Minibinder variants against ubiquitin-conjugating enzyme E2 C

The target is mouse ubiquitin-conjugating enzyme E2 C.

Target sequence: ASQNRDPAAASVAAVRKGAEPCGGAARGPVGKRLQQELMILMTSGDKGISAFPESDNLFKWVGTIHGAAGTVYEDLRYKLSLEFPSGYPYNAPTVKFLTPCYHPNVDTQGNICLDILKDKWSALYDVRTILLSIQSLLGEPNIDSPLNTHAAELWKNPTAFKKYLQETYSKQVSSQDP

Starting binder sequence: QSRANMTKREEDLEEKRALLAKVYSFQRMFKRVLAEAGAEGGGDGEKEARELRKLIRENLLVMARYKREIRALEAQ

This is the structural model for those sequences.
Amino acid sequence: ASQNRDPAAASVAAVRKGAEPCGGAARGPVGKRLQQELMILMTSGDKGISAFPESDNLFKWVGTIHGAAGTVYEDLRYKLSLEFPSGYPYNAPTVKFLTPCYHPNVDTQGNICLDILKDKWSALYDVRTILLSIQSLLGEPNIDSPLNTHAAELWKNPTAFKKYLQETYSKQVSSQDP
Amino acid sequence: QSRANMTKREEDLEEKRALLAKVYSFQRMFKRVLAEAGAEGGGDGEKEARELRKLIRENLLVMARYKREIRALEAQ
């Protein structure tokens, strides 16, 4: 029998108090909604997206988006922050890139120009919809109203765009080499 | 020095192991809230407890899936 690894033993490294999600806020209406959205996200099986709350704050999550196959972002990974206001889901969350992202609709602060995060937000949208929409935006930018005009202009030359993207991504994901 | 860059396989493993640890953390929270709902009793507490038991069962399926994916990556 090779059943030496108990699942509970794998989490020994998380010894700090507060590594678990905040229990008290979890029973309020926004907290219950966010718990169900987390389960939907985990069970849907959508490739290349994931998100979880930070260890002690259900209203602040870190998401991960993998660039879709067939796009210039293929094999790149991006972390995002999602902050949920007390009026969620009637008020949109604040969503920003944490990993620097060279893209026509993303600025140097990580702000994202996407209508569903602003004027076209709907209480029917959820975290899964937000992440899928941003993943789609990476491969299908709106170059007519860019936040990054250099990226929008370079998008017209896919080979040059991919080269510049990979160079800037590599510089910003620093190696640990001394 | 060639170990400074992680392979895609190593990155995928690290990511999936972190996800599994977070799923375990949520399982502990669900069980704690379930115990609180049971102590309150009444119709609202019972309804909440049923919902939490469903979430706990679904979470076990997610754990099983991540474990299989981790094993597949380790076998490469």

All structures and binding outcomes described here are computed predictions, not measurements.

1. What happens with Arg65Asp, when Arg65 on the binder's second helix hydrogen-bonds to the backbone of target Met42? Prediction: The variant ranks worse, so the starting design remains the incumbent, the best so far. No reliable bound structure emerges. Aspartate is short and cannot donate a hydrogen bond as arginine does, so the backbone link is probably lost.

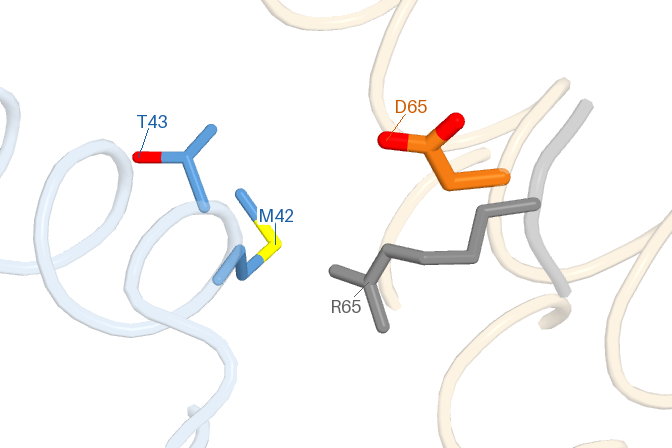
Arg65Asp beside target Met42 and Thr43, with the old side chain gray, the new one orange and target residues blue. The close-ups each come from a single predicted structure, whose polar contacts are dashed; the text goes by what most predictions agree on, which may be fewer bonds.

2. Leu19 and Lys22, on the binder's first helix, both rest against target Phe52. How does Leu19Asn+Lys22His fare? Prediction: It ranks far better and becomes the incumbent. Both new side chains still lie against Phe52. An amide and an imidazole may fit well around that aromatic ring, but this variant alone cannot divide the credit.

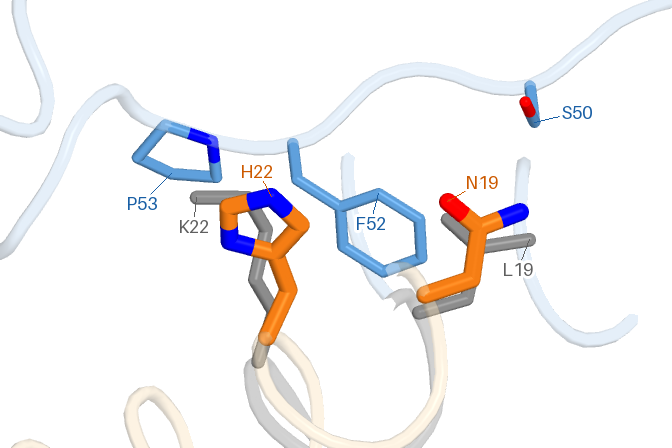
Leu19Asn+Lys22His with target Ser50, Phe52 and Pro53.

3. What about Leu52Thr, at a second-helix position that only grazes target Gln35? Prediction: Predicted binding is stronger, and the edit is carried forward. Thr52 brushes target Lys32, while binder Glu48 gains a salt bridge to that lysine and binder Glu36 settles against target Arg27. The smaller, polar side chain may give these charged groups room to meet.

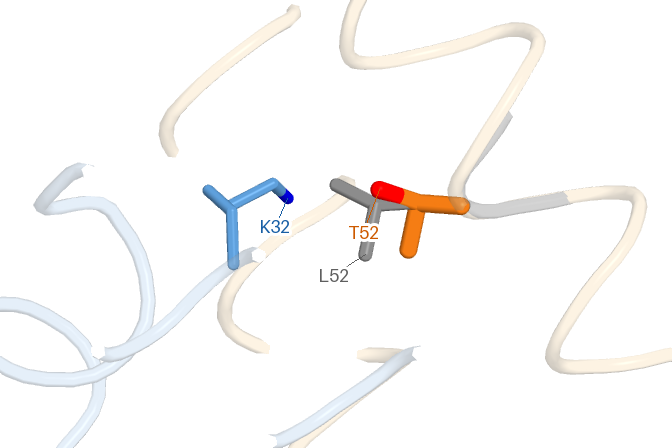
Leu52Thr near target Lys32, with the previous binder overlaid on the new pose.

4. Binder Val33, on the first helix, sits against target Arg27. What does Val33Trp do? Prediction: The variant ranks far worse and is dropped. Tryptophan reaches target Arg27 and Gln35, but the binder shifts: its Phe26 leaves target Phe52, and its Met29 and Phe30 leave Gln35. The large ring probably pushes the helix out of place.

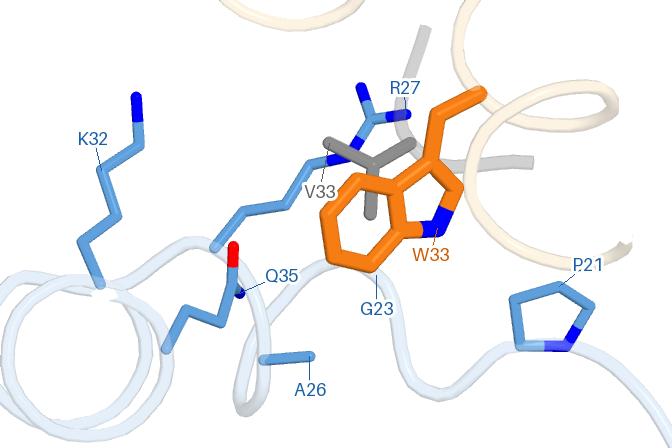
Val33Trp among target residues including Ala26, Arg27, Lys32 and Gln35.

5. How does Arg28Tyr compare, given that this first-helix arginine has no lasting contact with the target? Prediction: The ranking hardly moves, and the incumbent stays. Tyrosine finds no steady partner either, suggesting that the position contributes little to the interface.

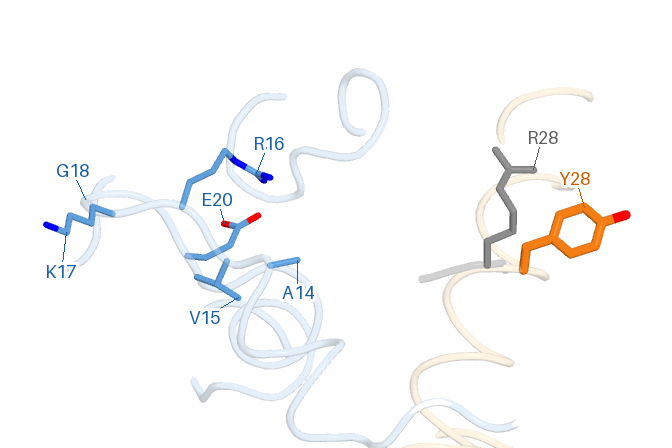
Arg28Tyr with target residues Ala14 through Gly18 and Glu20.

6. Glu58, on the binder's second helix, leans on target Met39. What follows from reversing its charge with Glu58Arg? Prediction: Predicted binding is essentially unchanged, and Glu58 is retained. Arginine also leans on Met39, so the contact probably depends on the side chain's carbon stem more than its charged tip.

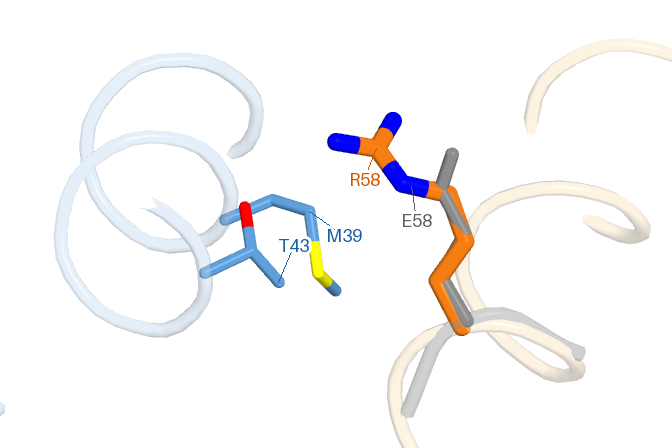
Glu58Arg beside target Met39 and Thr43.

7. Binder Asn19 lies against target Phe52. What if Asn19Leu restores the starting residue? Prediction: Predicted binding is much weaker, so Asn19 stays. Leucine still meets Phe52, and the contacts do not explain the gap. Because binder His22 is held constant, this variant does show that asparagine matters in its own right, though it leaves the histidine's contribution unknown.

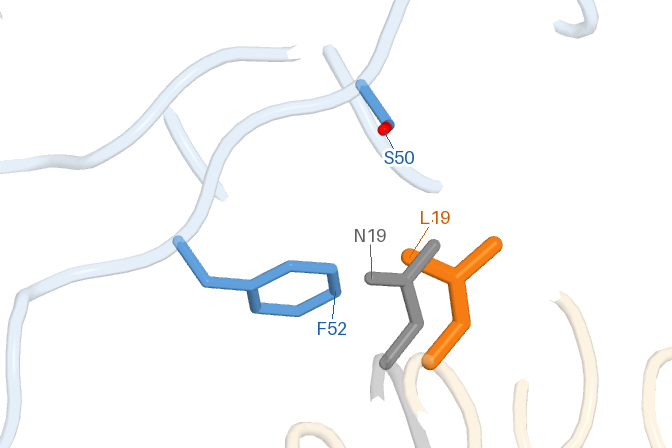
Asn19Leu with target Ser50 and Phe52.

8. What comes of Tyr66Phe, which removes the hydroxyl from a second-helix ring that just skims target Phe52? Prediction: It ranks about level with the incumbent and is not adopted. Phenylalanine makes fuller contact with Phe52, but that extra packing apparently adds little.

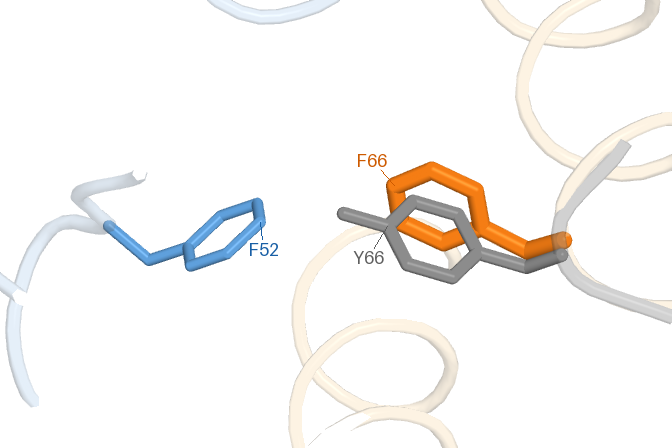
Tyr66Phe next to target Phe52.

9. Asp12, on the binder's first helix, forms a salt bridge with target Arg77. Where does Asp12Glu rank? Prediction: It ranks worse, and Asp12 is kept. Glu12 holds no steady target contact, and binder Glu11 also loses its salt bridge to Arg77. With the charge unchanged, the likely cause is that the extra methylene misplaces the carboxylate.

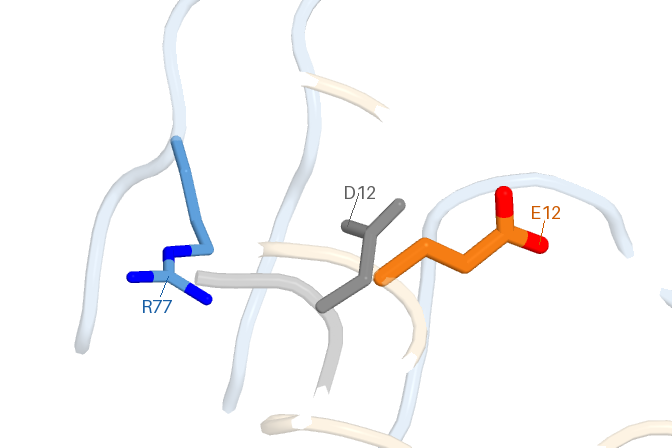
Asp12Glu near target Arg77.

10. Binder Lys8, on the first helix, lies near the similarly charged target Arg77, while binder Val62, on the second, contacts target Met42. What does Lys8Glu+Val62Leu bring? Prediction: The pair ranks far worse, and neither edit is kept. The bound arrangement is too uncertain to read contacts from. Leucine might crowd Met42, or another acid might disturb the group around Arg77, but the effects cannot be separated.

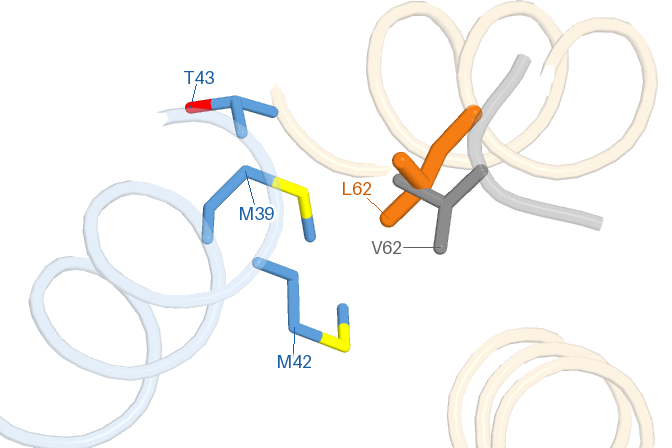
The Val62Leu edit with target Met39, Met42 and Thr43.

11. Glu15, on the binder's first helix, hydrogen-bonds to target His66 and forms a salt bridge with target Arg77. What is the effect of Glu15Lys? Prediction: Predicted binding is far weaker, and the incumbent stands. Lysine only grazes His66, and the binder moves. Its Glu11 and Asp12 lose their salt bridges to Arg77, and its Val23 leaves target Phe52. A positive charge facing arginine probably unsettles this whole region.

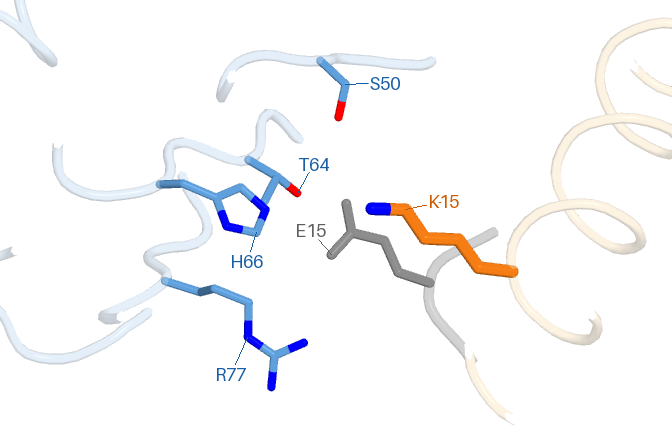
Glu15Lys with target Ser50, Thr64, His66 and Arg77.

12. And Glu15Tyr, which replaces the same partner of target His66 and Arg77 with a neutral ring? Prediction: This ranks far worse too, leaving Glu15 in place. Tyrosine hydrogen-bonds to target Ser50 and lies against target Thr64 and His66, but neither it nor binder Asp12 forms a salt bridge with Arg77. Taken together, the lysine and tyrosine variants suggest that this position needs its negative charge.

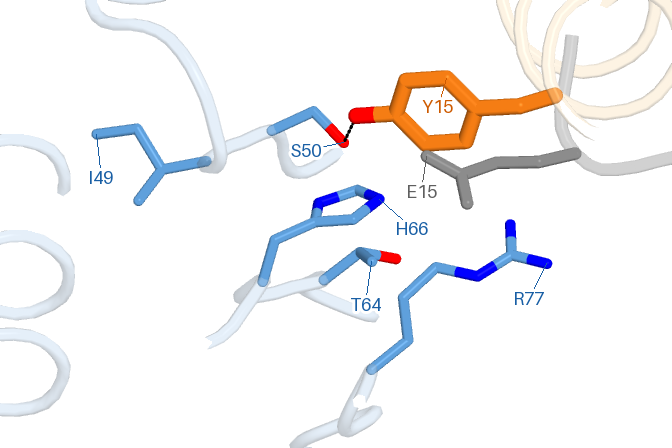
Glu15Tyr among target Ile49, Ser50, Thr64, His66 and Arg77.

13. Binder Phe30, on the first helix, presses against target Gln35 and Met39. How does Phe30Leu compare? Prediction: It ranks better and takes over as the incumbent. Leucine barely reaches Gln35, but other contacts rearrange. Binder Phe26 trades target Phe52 and Pro53 for Gln35 and Met42, binder Met29 leaves Gln35, and binder Glu15 adds packing against target His66. The smaller side chain may let its neighbors seat more comfortably.

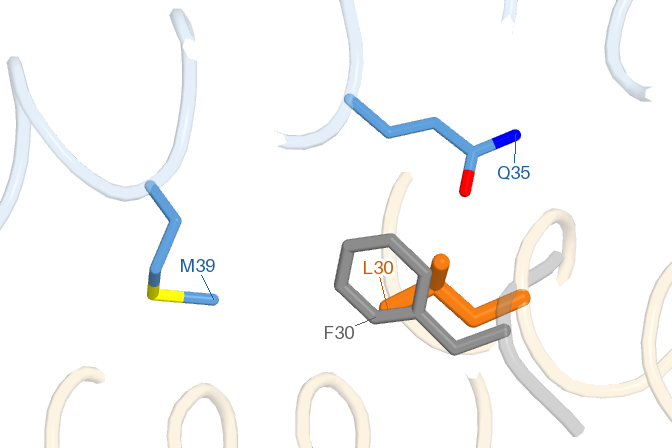
Phe30Leu beside target Gln35 and Met39.

14. Glu11, on the binder's first helix, now meets target Arg77 through a backbone hydrogen bond. What does Glu11Leu change? Prediction: The ranking is much the same, so Glu11 remains. Leucine rests against Arg77, and the salt bridge from binder Arg32 to target Asp56 disappears. An acid seems less necessary here than at binder position 15.

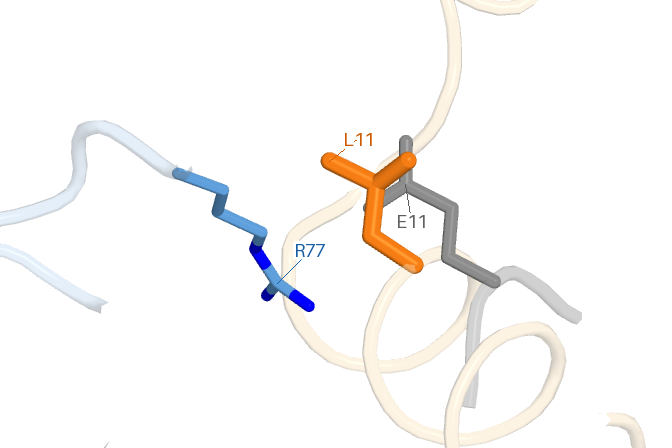
Glu11Leu next to target Arg77.

15. What happens when Arg32Pro replaces the first-helix arginine that pairs with target Asp56? Prediction: Predicted binding holds about steady, and the incumbent is unchanged. Proline has no stable target partner, but binder Leu30 closes on target Gln35 and binder Glu36 gains a salt bridge to target Arg27. These gains may offset the loss, or the Asp56 pairing may count for little. Proline usually strains a helix, so this tolerance should not be generalized.

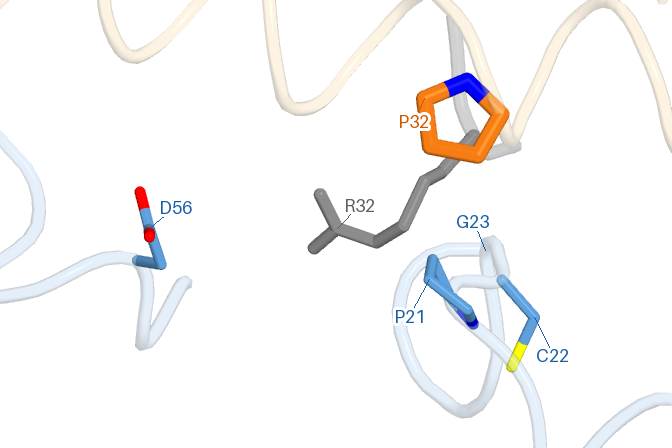
Arg32Pro with target Pro21, Cys22, Gly23 and Asp56.

16. Binder Ala37, on the first helix, lightly touches target Arg27, and binder Leu55, on the second, sits against target Met39. How does Ala37Lys+Leu55Glu fare? Prediction: It ranks far worse and is set aside. Lys37 has no lasting contact, while Glu55 stays against Met39 and hydrogen-bonds to target Gln35. Binder Phe26 gains contact with Met39, and binder Glu36 and Glu51 form salt bridges with target Arg27 and Lys32, respectively. However, binder Glu48 loses its bridge to Arg27 and its packing against Lys32. Repulsion between Lys37 and Arg27, or the cost of burying a charge beside Met39, could outweigh the gains, but neither edit is tested alone.

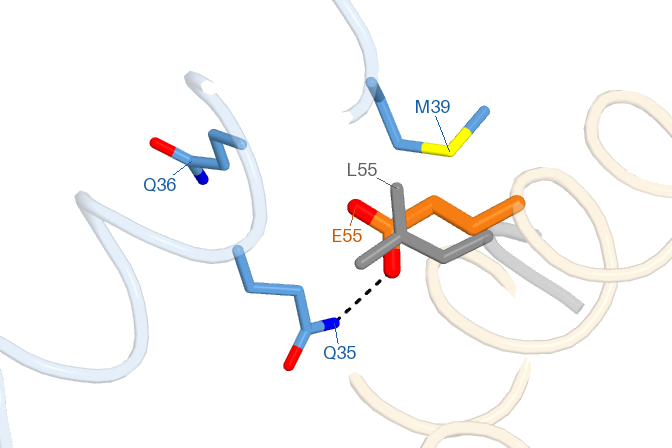
The Leu55Glu edit with target Gln35, Gln36 and Met39.

17. What does Leu55Met do at that same contact with target Met39? Prediction: The variant ranks about even with the incumbent, which keeps Leu55. Methionine spreads across target Gln35, Gln36 and Met39. Either hydrophobic side chain seems to serve, and the wider reach brings no clear advantage.

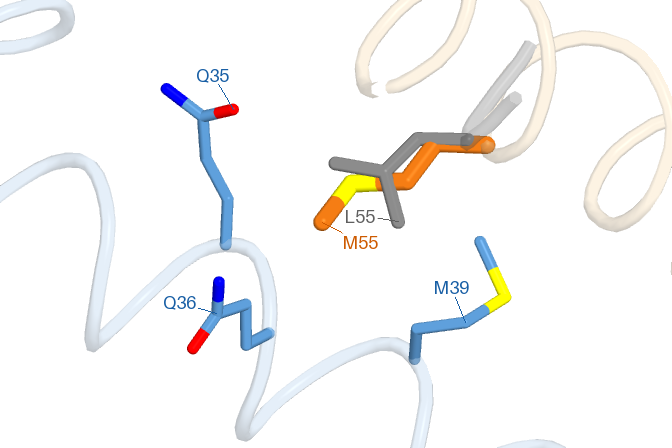
Leu55Met beside target Gln35, Gln36 and Met39.

The best design overall is variant 13, which carries Leu19Asn+Lys22His+Phe30Leu+Leu52Thr. It ranks far better than the start, and its interface is predicted with confidence.

Final binder sequence: QSRANMTKREEDLEEKRANLAHVYSFQRMLKRVLAEAGAEGGGDGEKEARETRKLIRENLLVMARYKREIRALEAQ

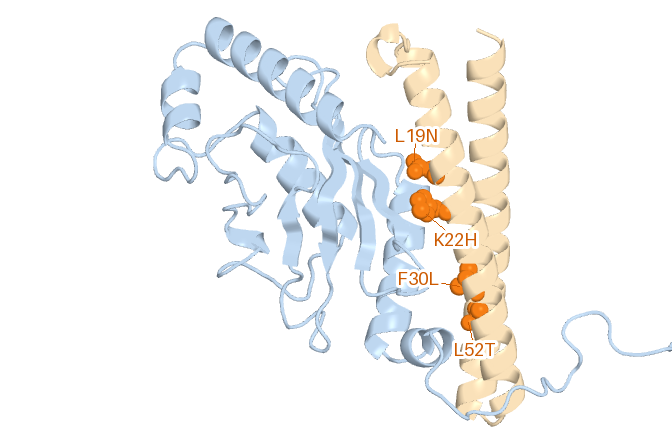
The final complex, with the target pale blue, the binder pale orange and side chains that differ from the start shown as orange spheres.

What, then, does this target want from a binder? On the first helix, the predictions favor glutamate at position 15, facing target His66 and Arg77, and aspartate over glutamate at 12, although Asp12 is not among the final design's steady contacts. Binder Asn19, His22 and Val23 gather around target Phe52, with asparagine strongly preferred to leucine at 19. Binder Phe26 covers target Gln35, Leu38 and Met42, and binder Met29 meets target Leu58. Nearby, moderate size is favored: leucine over phenylalanine at binder position 30, and valine over tryptophan at 33.

Around target Arg27 and Lys32, the favored design offers acidic Glu36, Glu40 and Glu48, along with a small, polar Thr52 that hydrogen-bonds to Lys32. Further along the second helix, a hydrophobic residue at 55 joins Glu58 and Asn59 against target Met39, while binder Val62 and Arg65 engage target Met42 through packing and a hydrogen bond to its backbone.

The predictions tolerate the edits tried at binder positions 11, 28, 32, 58 and 66. They disfavor losing the acid at 15, adding bulk at 33 and placing aspartate at 65, as well as the pairs Lys8Glu+Val62Leu and Ala37Lys+Leu55Glu.